# Minibinder design against a Nitrospirota STAS domain-containing protein

The target was a STAS domain-containing protein from Nitrospirota.

Target sequence (possibly a single domain of the protein): MSKCITFKDELTIDDLLNNARSLWGELMRYDELTVDISAVKKVDVAAIQMLIATKKECEASGKNLIIRSSGKINEMMSFIGLKL

Starting minibinder: MPESPEEAFRRILSRVLDDLEEESRDGPPEIFEEAIREFRRAARRLGPKDRDELLRRLKEIEEARRRRRR

Predicted structure:
């Protein structure tokens, strides 16, 4: 069973901290969680680092975190040297 | 013994800060500084104990980086 959490407009570390209980609660509940940031216009470095760390932790525990991104966000992350 | 969502969050946050400290040794300073500013801004949204711990850790990371770059 999977769950999808969608962010709109901005993805900031503030948003991740506000949603921390929900996001990590869903990871505990599901073997697969999708985080959809494809509609996000603005993203900060700390938020991306949190998502990358979360994905690594999911992989280590046999869970699947799927990040739906956009070409714009992927280009920005590649430009600053970060990858999802 | 299953981990609570709060415990998982704190563990992942601690991992991110460890990675940030390690990456700061070789990475571009402007990306490191931006991440630090963003975490400091966000700390205000945490409860007092978690906020104080995050701020303490960020200060330690910045100080360690400055010692290496002198």
């Amino acid at each position: 069973m999977s769950k999808c959490i969608t962010f709109k407009d901005e993805l900031t570390i503030d948003d991740l901290l506000n949603n921390a209980r929900s996001l990590w609660g869903e990871l505990m509940r599901y073997d697969e969680l999708t985080v959809d940031i494809s509609a996000v216009k603005k993203v900060d470095v700390a938020a991306i680092q949190m998502l990358i760390a979360t994905k690594k932790e999911c992989e280590a525990s046999g869970k699947n975190l799927i990040i739906r991104s956009s070409g714009k966000i992927n280009e920005m992350m590649s430009f600053i040297g970060l990858k999802l | 013994m299953p981990e609570s969502p709060e415990e998982a969050f704190r563990r992942i946050l601690s991992r991110v800060l460890d990675d940030l400290e390690e990456e700061s040794r070789d990475g571009p300073p402007e990306i490191f500084e931006e991440a630090i500013r963003e975490f400091r801004r966000a700390a205000r949204r945490l409860g007092p104990k978690d906020r104080d711990e995050l701020l303490r850790r960020l200060k330690e990371i910045e100080e360690a980086r400055r010692r290496r770059r002198r």

All structures and binding effects described here were predicted by computation, not measured.

## 1. V16F

Val16, in the binder's first helix, lay against target Gln49, Met50 and Ala53. Replacing it with phenylalanine reduced predicted binding, so the starting sequence remained the working design.

The ring reached the same residues, but binder Ala8, Phe9 and Ile12 lost contact with target Trp24, Met50 and Ala53, respectively. The extra bulk probably disturbed the seating of the helix.

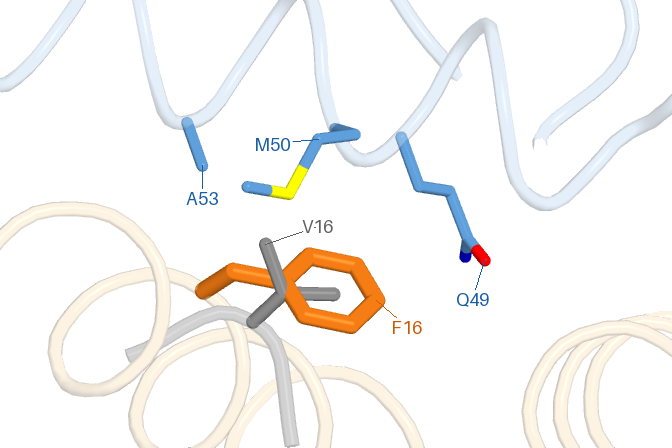
V16F beside target Gln49, Met50 and Ala53, with the old side chain in gray, the new one in orange and target residues in blue. These views use one predicted model apiece and draw its polar contacts as dashes; the discussion ignores those that don't recur across predictions.

## 2. D26E

Binder Asp26, in the first helix, had no consistent contact with the target. Predicted binding was essentially unchanged with glutamate, and the edit was dropped. The longer side chain kept the same charge and found no partner either.

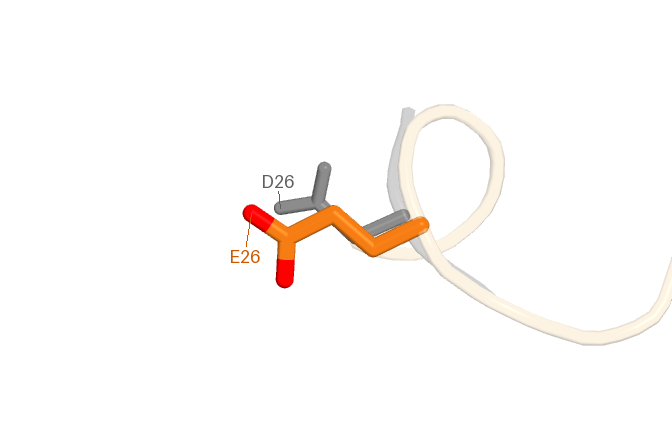
D26E, with no target residue near enough to show.

## 3. P28L

Pro28 sat in a binder loop, making no lasting contact with the target. The leucine candidate came out ahead in the prediction and became the working design.

Leu28 did not engage the target either. Elsewhere, binder Pro5 picked up target Arg21 and binder Leu13 picked up target Met50, while binder Phe9 and Ile12 lost some packing. These contacts did not clearly explain the gain, which may have been indirect.

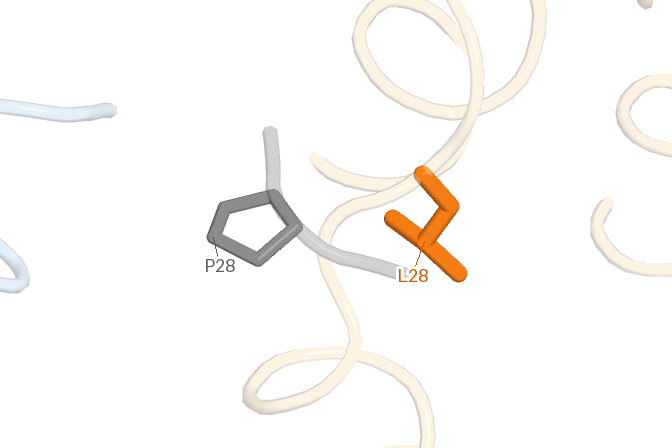
P28L, with the old binder overlaid on the new pose and no target residue within range.

## 4. V16A, I31P and F39D

Binder Val16 touched target Gln49 and Met50. In the binder's second helix, Ile31 rested on target Val45, Phe79 and Ile80, and Phe39 on target Ile13, Ala46 and Met50. The candidate ranked far worse and was discarded.

It could not be placed reliably on the target. Proline may have distorted the helix, and aspartate would have brought charge into a nonpolar patch, but the effects could not be separated.

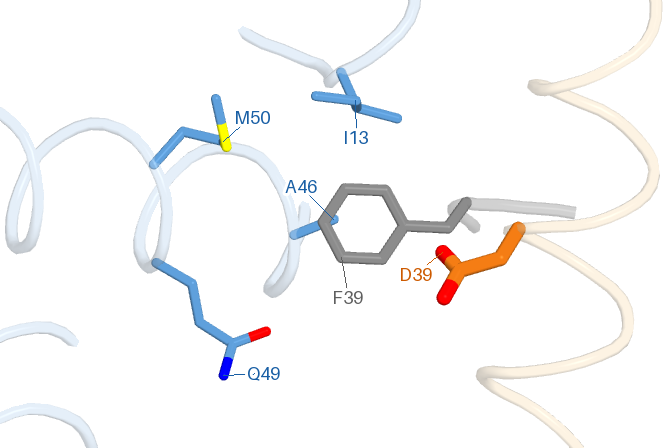
F39D overlaid on the earlier design's pose, with target Ile13, Ala46, Gln49 and Met50.

## 5. A8R

Ala8, in the binder's first helix, touched target Trp24. With arginine there, predicted affinity decreased sharply, and the edit was rejected. No dependable binding mode emerged. A long, charged side chain probably suited the hydrophobic surface around that tryptophan poorly.

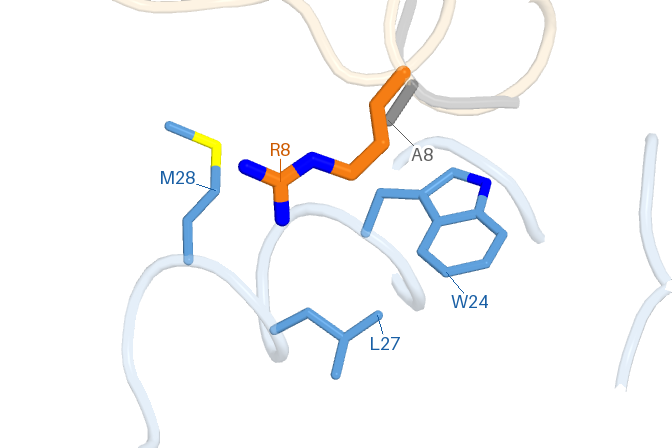
A8R near target Trp24, Leu27 and Met28.

## 6. I12S and F32V

Ile12, in the binder's first helix, contacted target Met50 and Glu57, while Phe32, in its second, contacted target Gln49. This pair came out far behind in the prediction and was not kept.

The binder shifted, with Ser12 hydrogen bonding to the side chain and backbone of target Thr54 and Val32 finding no regular partner. Binder Phe9, Ile31 and Glu38 lost their packing against target Trp24, Phe79 and Val45, respectively. The new hydrogen bonds apparently did not make up for the lost packing.

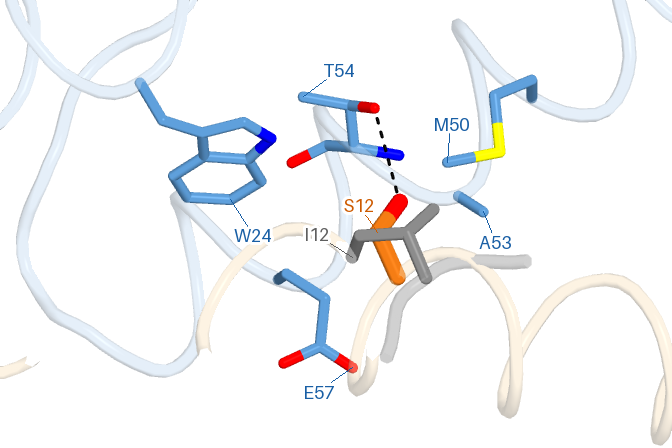
I12S among target Trp24, Met50, Ala53, Thr54 and Glu57.

## 7. R15F

Binder Arg15, in the first helix, only grazed target Ala53 and Glu57. Predicted affinity was far lower with phenylalanine, so arginine stayed. The modelled placement became uncertain. The sparse contacts did not explain so large a loss, though positive charge near target Glu57 may have mattered.

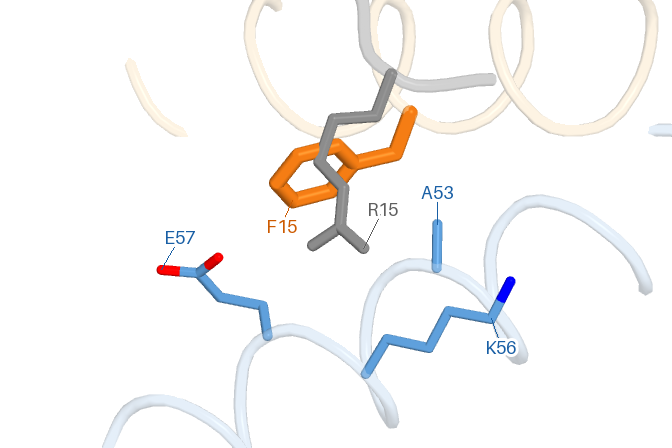
R15F beside target Ala53, Lys56 and Glu57.

## 8. I12T

This edit put threonine in place of binder Ile12, which lay against target Met50 and Glu57. Predicted binding was greatly reduced, and the working design stood.

No trustworthy complex was obtained. Threonine is branched like isoleucine but smaller and more polar, so this particular working design may have depended on isoleucine's nonpolar bulk.

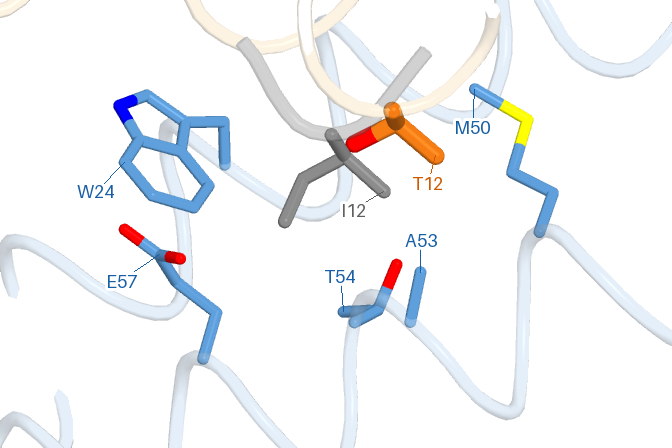
I12T with target Trp24, Met50, Ala53, Thr54 and Glu57.

## 9. F32A

Binder Phe32 leaned on target Gln49. Trimming it to alanine left the ranking about level, and the edit was not adopted.

Ala32 made no consistent target contact, suggesting that the ring had contributed little. This also made I12S the likelier source of the loss in candidate 6.

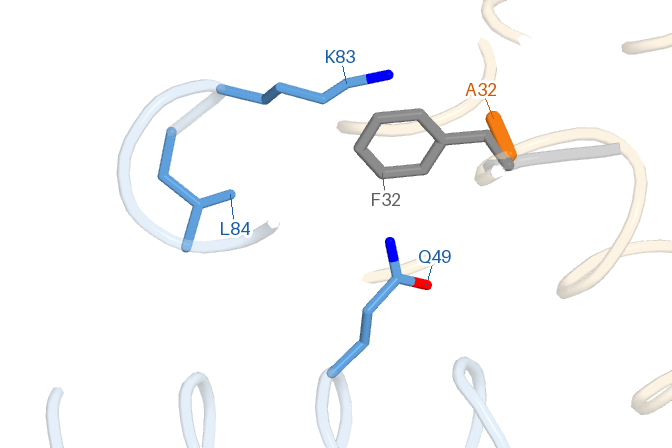
F32A near target Gln49, Lys83 and Leu84.

## 10. A8F, V16A and R45H

Binder Ala8 touched target Trp24, and binder Val16 touched target Gln49 and Met50. Arg45, in the binder's second helix, formed a salt bridge with target Asp14 and a hydrogen bond with target Asn18. Predicted affinity increased, and all three edits entered the working design.

Phe8 spread across target Trp24, Leu27 and Glu57, while Ala16 retained target Met50. His45 hydrogen bonded to target Asp14 and lay against target Asp14, Leu17 and Asn18. Binder Phe9 and Ile12 also regained target Ala20 and Thr54, respectively. Fuller coverage of the hydrophobic surface was a plausible reason, although no single edit could be credited.

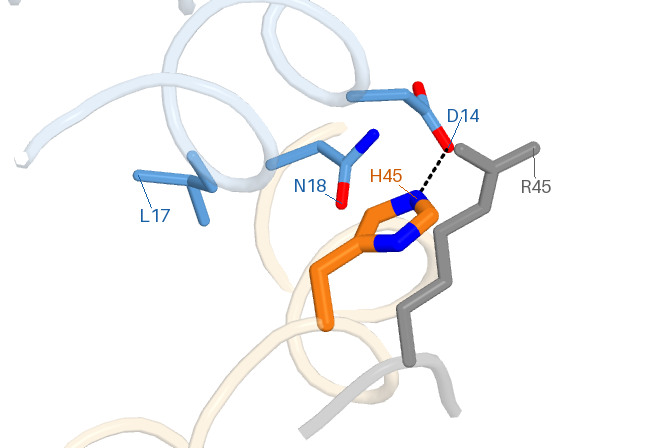
R45H beside target Asp14, Leu17 and Asn18.

## 11. F39Y

Binder Phe39 sat against target Ile13, Ala46 and Met50. Tyrosine made no appreciable difference to predicted binding, so phenylalanine was retained.

Tyr39 kept target Ile13 and Ala46 but exchanged the Met50 contact for a hydrogen bond to target Gln49, which also bonded to the backbone of binder Ala16. The polar gains may have roughly offset the lost packing.

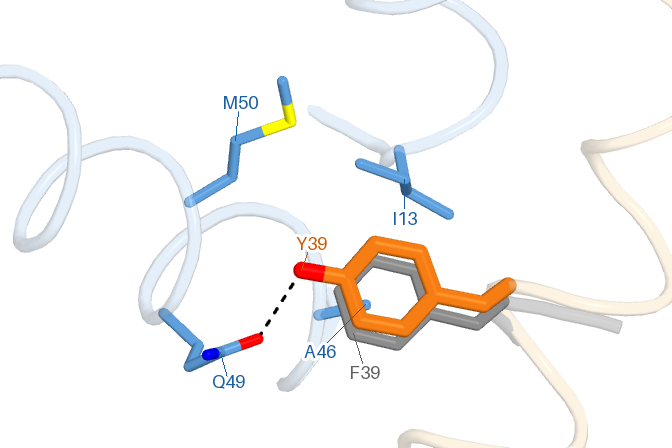
F39Y among target Ile13, Ala46, Gln49 and Met50.

## 12. F8M and F39H

Binder Phe8 covered target Trp24, Leu27 and Glu57, and binder Phe39 covered target Ile13, Ala46 and Met50. The candidate ranked worse than the working design and was set aside.

Met8 reached target Trp24, Leu27 and Met28. His39 hydrogen bonded to target Gln49 but packed only against target Ala46. Its smaller, more polar ring may have been responsible, though a cost from methionine could not be excluded.

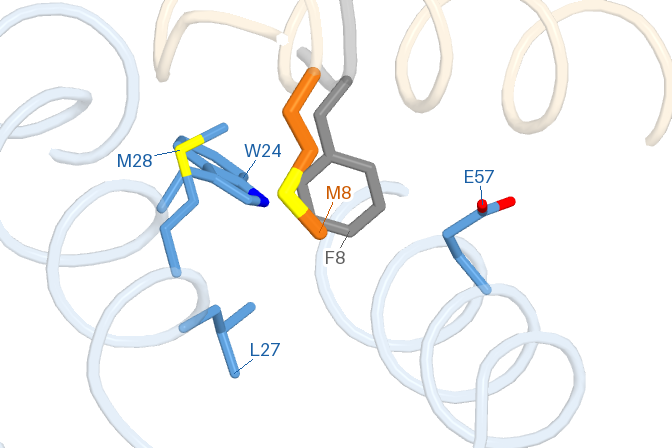
F8M near target Trp24, Leu27, Met28 and Glu57.

## 13. I12H and R15W

Binder Ile12 now contacted target Met50, Ala53, Thr54 and Glu57. Binder Arg15 ran along target Ala53, Lys56 and Glu57, forming a salt bridge with the last. Together the edits lowered predicted affinity a great deal, and neither was kept.

The prediction gave no convincing arrangement for the complex. Two rings on neighboring helical turns may have crowded the interface, and tryptophan could not have supplied the salt bridge.

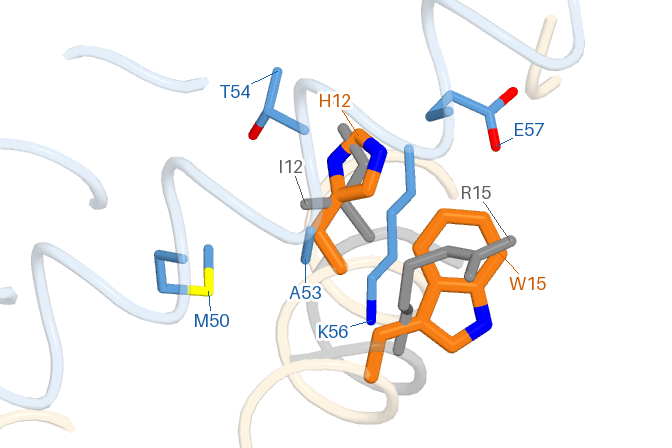
I12H and R15W with target Met50, Ala53, Thr54, Lys56 and Glu57.

## 14. A42T

Ala42, in the binder's second helix, nestled against target Ile13, Asp14 and Leu17. Threonine came out behind in the prediction, and alanine stayed.

Thr42 kept target Ile13 and Leu17 but lost Asp14. Binder Glu6 also lost its salt bridge to target Arg21, and binder Phe9 left target Ala20. The site probably had too little room for a branched side chain.

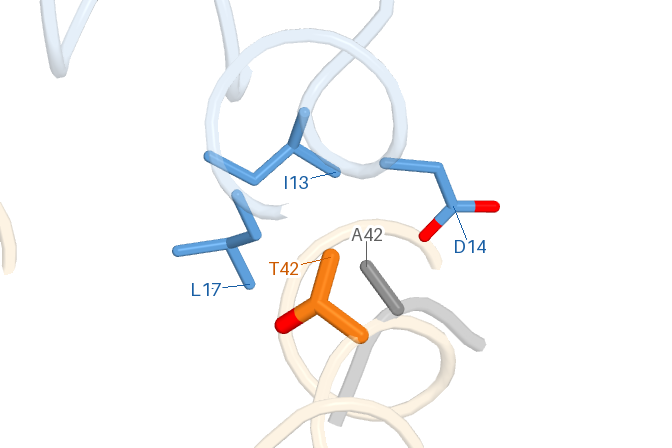
A42T beside target Ile13, Asp14 and Leu17.

## 15. I12T and E38Q

Binder Ile12 lay against target Met50, Ala53, Thr54 and Glu57. Glu38, in the binder's second helix, touched target Val45 and the likewise negative Asp44, and hydrogen bonded to the target backbone at Val45 and Ala46. Predicted binding improved, making this candidate the working design.

Gln38 preserved the backbone bonds without the charge, which probably relieved repulsion from target Asp44. Thr12 hydrogen bonded to target Trp24 and packed against target Trp24, Met50, Ala53 and Thr54, while binder Phe39 lost target Met50.

I12T alone had ranked far worse in candidate 8. Either E38Q outweighed its cost, or the edits adopted since, such as nearby A8F, had made threonine a better fit.

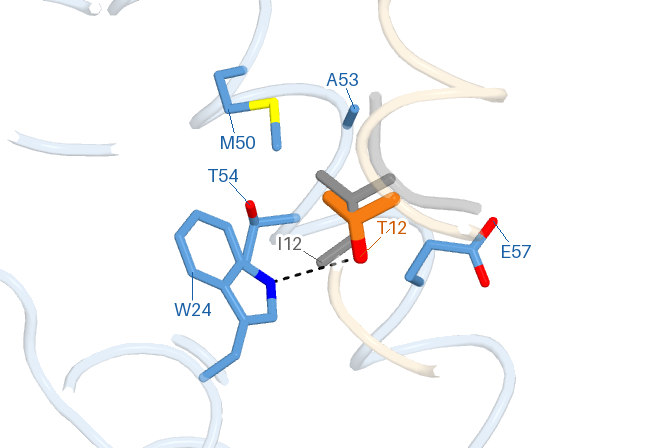
I12T surrounded by target Trp24, Met50, Ala53, Thr54 and Glu57.

## 16. F8E and I31P

Binder Phe8 rested on target Trp24, Leu27 and Met28, and binder Ile31 on target Val45 and Ile80. Predicted affinity decreased steeply, leaving the working design as it was.

The candidate had no well-defined position on the target. Charge at binder position 8 and proline at 31 had each appeared in an earlier large loss, and either could have been the cause here.

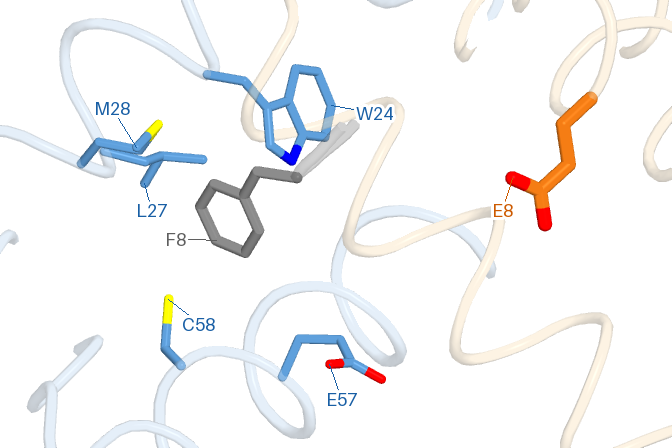
F8E overlaid on the earlier design's pose, with target Trp24, Leu27, Met28, Glu57 and Cys58.

## Final design

Candidate 15 was the best overall, carrying A8F, I12T, V16A, P28L, E38Q and R45H. It ranked far better than the starting design, and its interface was predicted with confidence.

Final sequence: MPESPEEFFRRTLSRALDDLEEESRDGLPEIFEEAIRQFRRAARHLGPKDRDELLRRLKEIEEARRRRRR

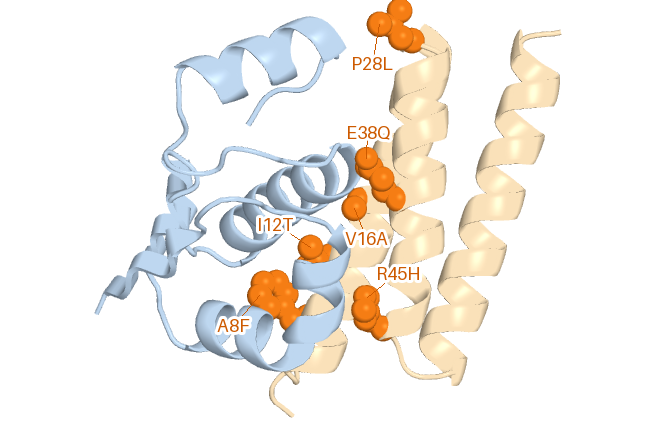
The final complex, with the target in pale blue, the binder in pale orange and side chains that differ from the start as orange spheres.

## What the predictions favored

On the binder's first helix, the predictions favored hydrophobic coverage of target Trp24, Leu27, Met28 and Met50, supplied by Phe8 and Phe9, with a small residue at position 16. Binder position 12 took isoleucine, or threonine in the company of the later edits. Binder Arg11 and Arg15 paired with target Glu57.

On the binder's second helix, they favored nonpolar Ile31 against target Val45 and Ile80, phenylalanine or tyrosine at 39 against target Ile13 and Ala46, and alanine at 42. Target Asp14 and Asp44 were met by binder Arg41, with His45 and neutral Gln38 providing hydrogen bonds nearby, though neither of those two edits was tested alone.

The predictions disfavored charge at binder position 8, aromatic replacements for Arg15, and added bulk at 16 or 42. Serine or histidine at 12, proline at 31, and aspartate or histidine at 39 also looked best avoided, although that evidence came only from combined edits.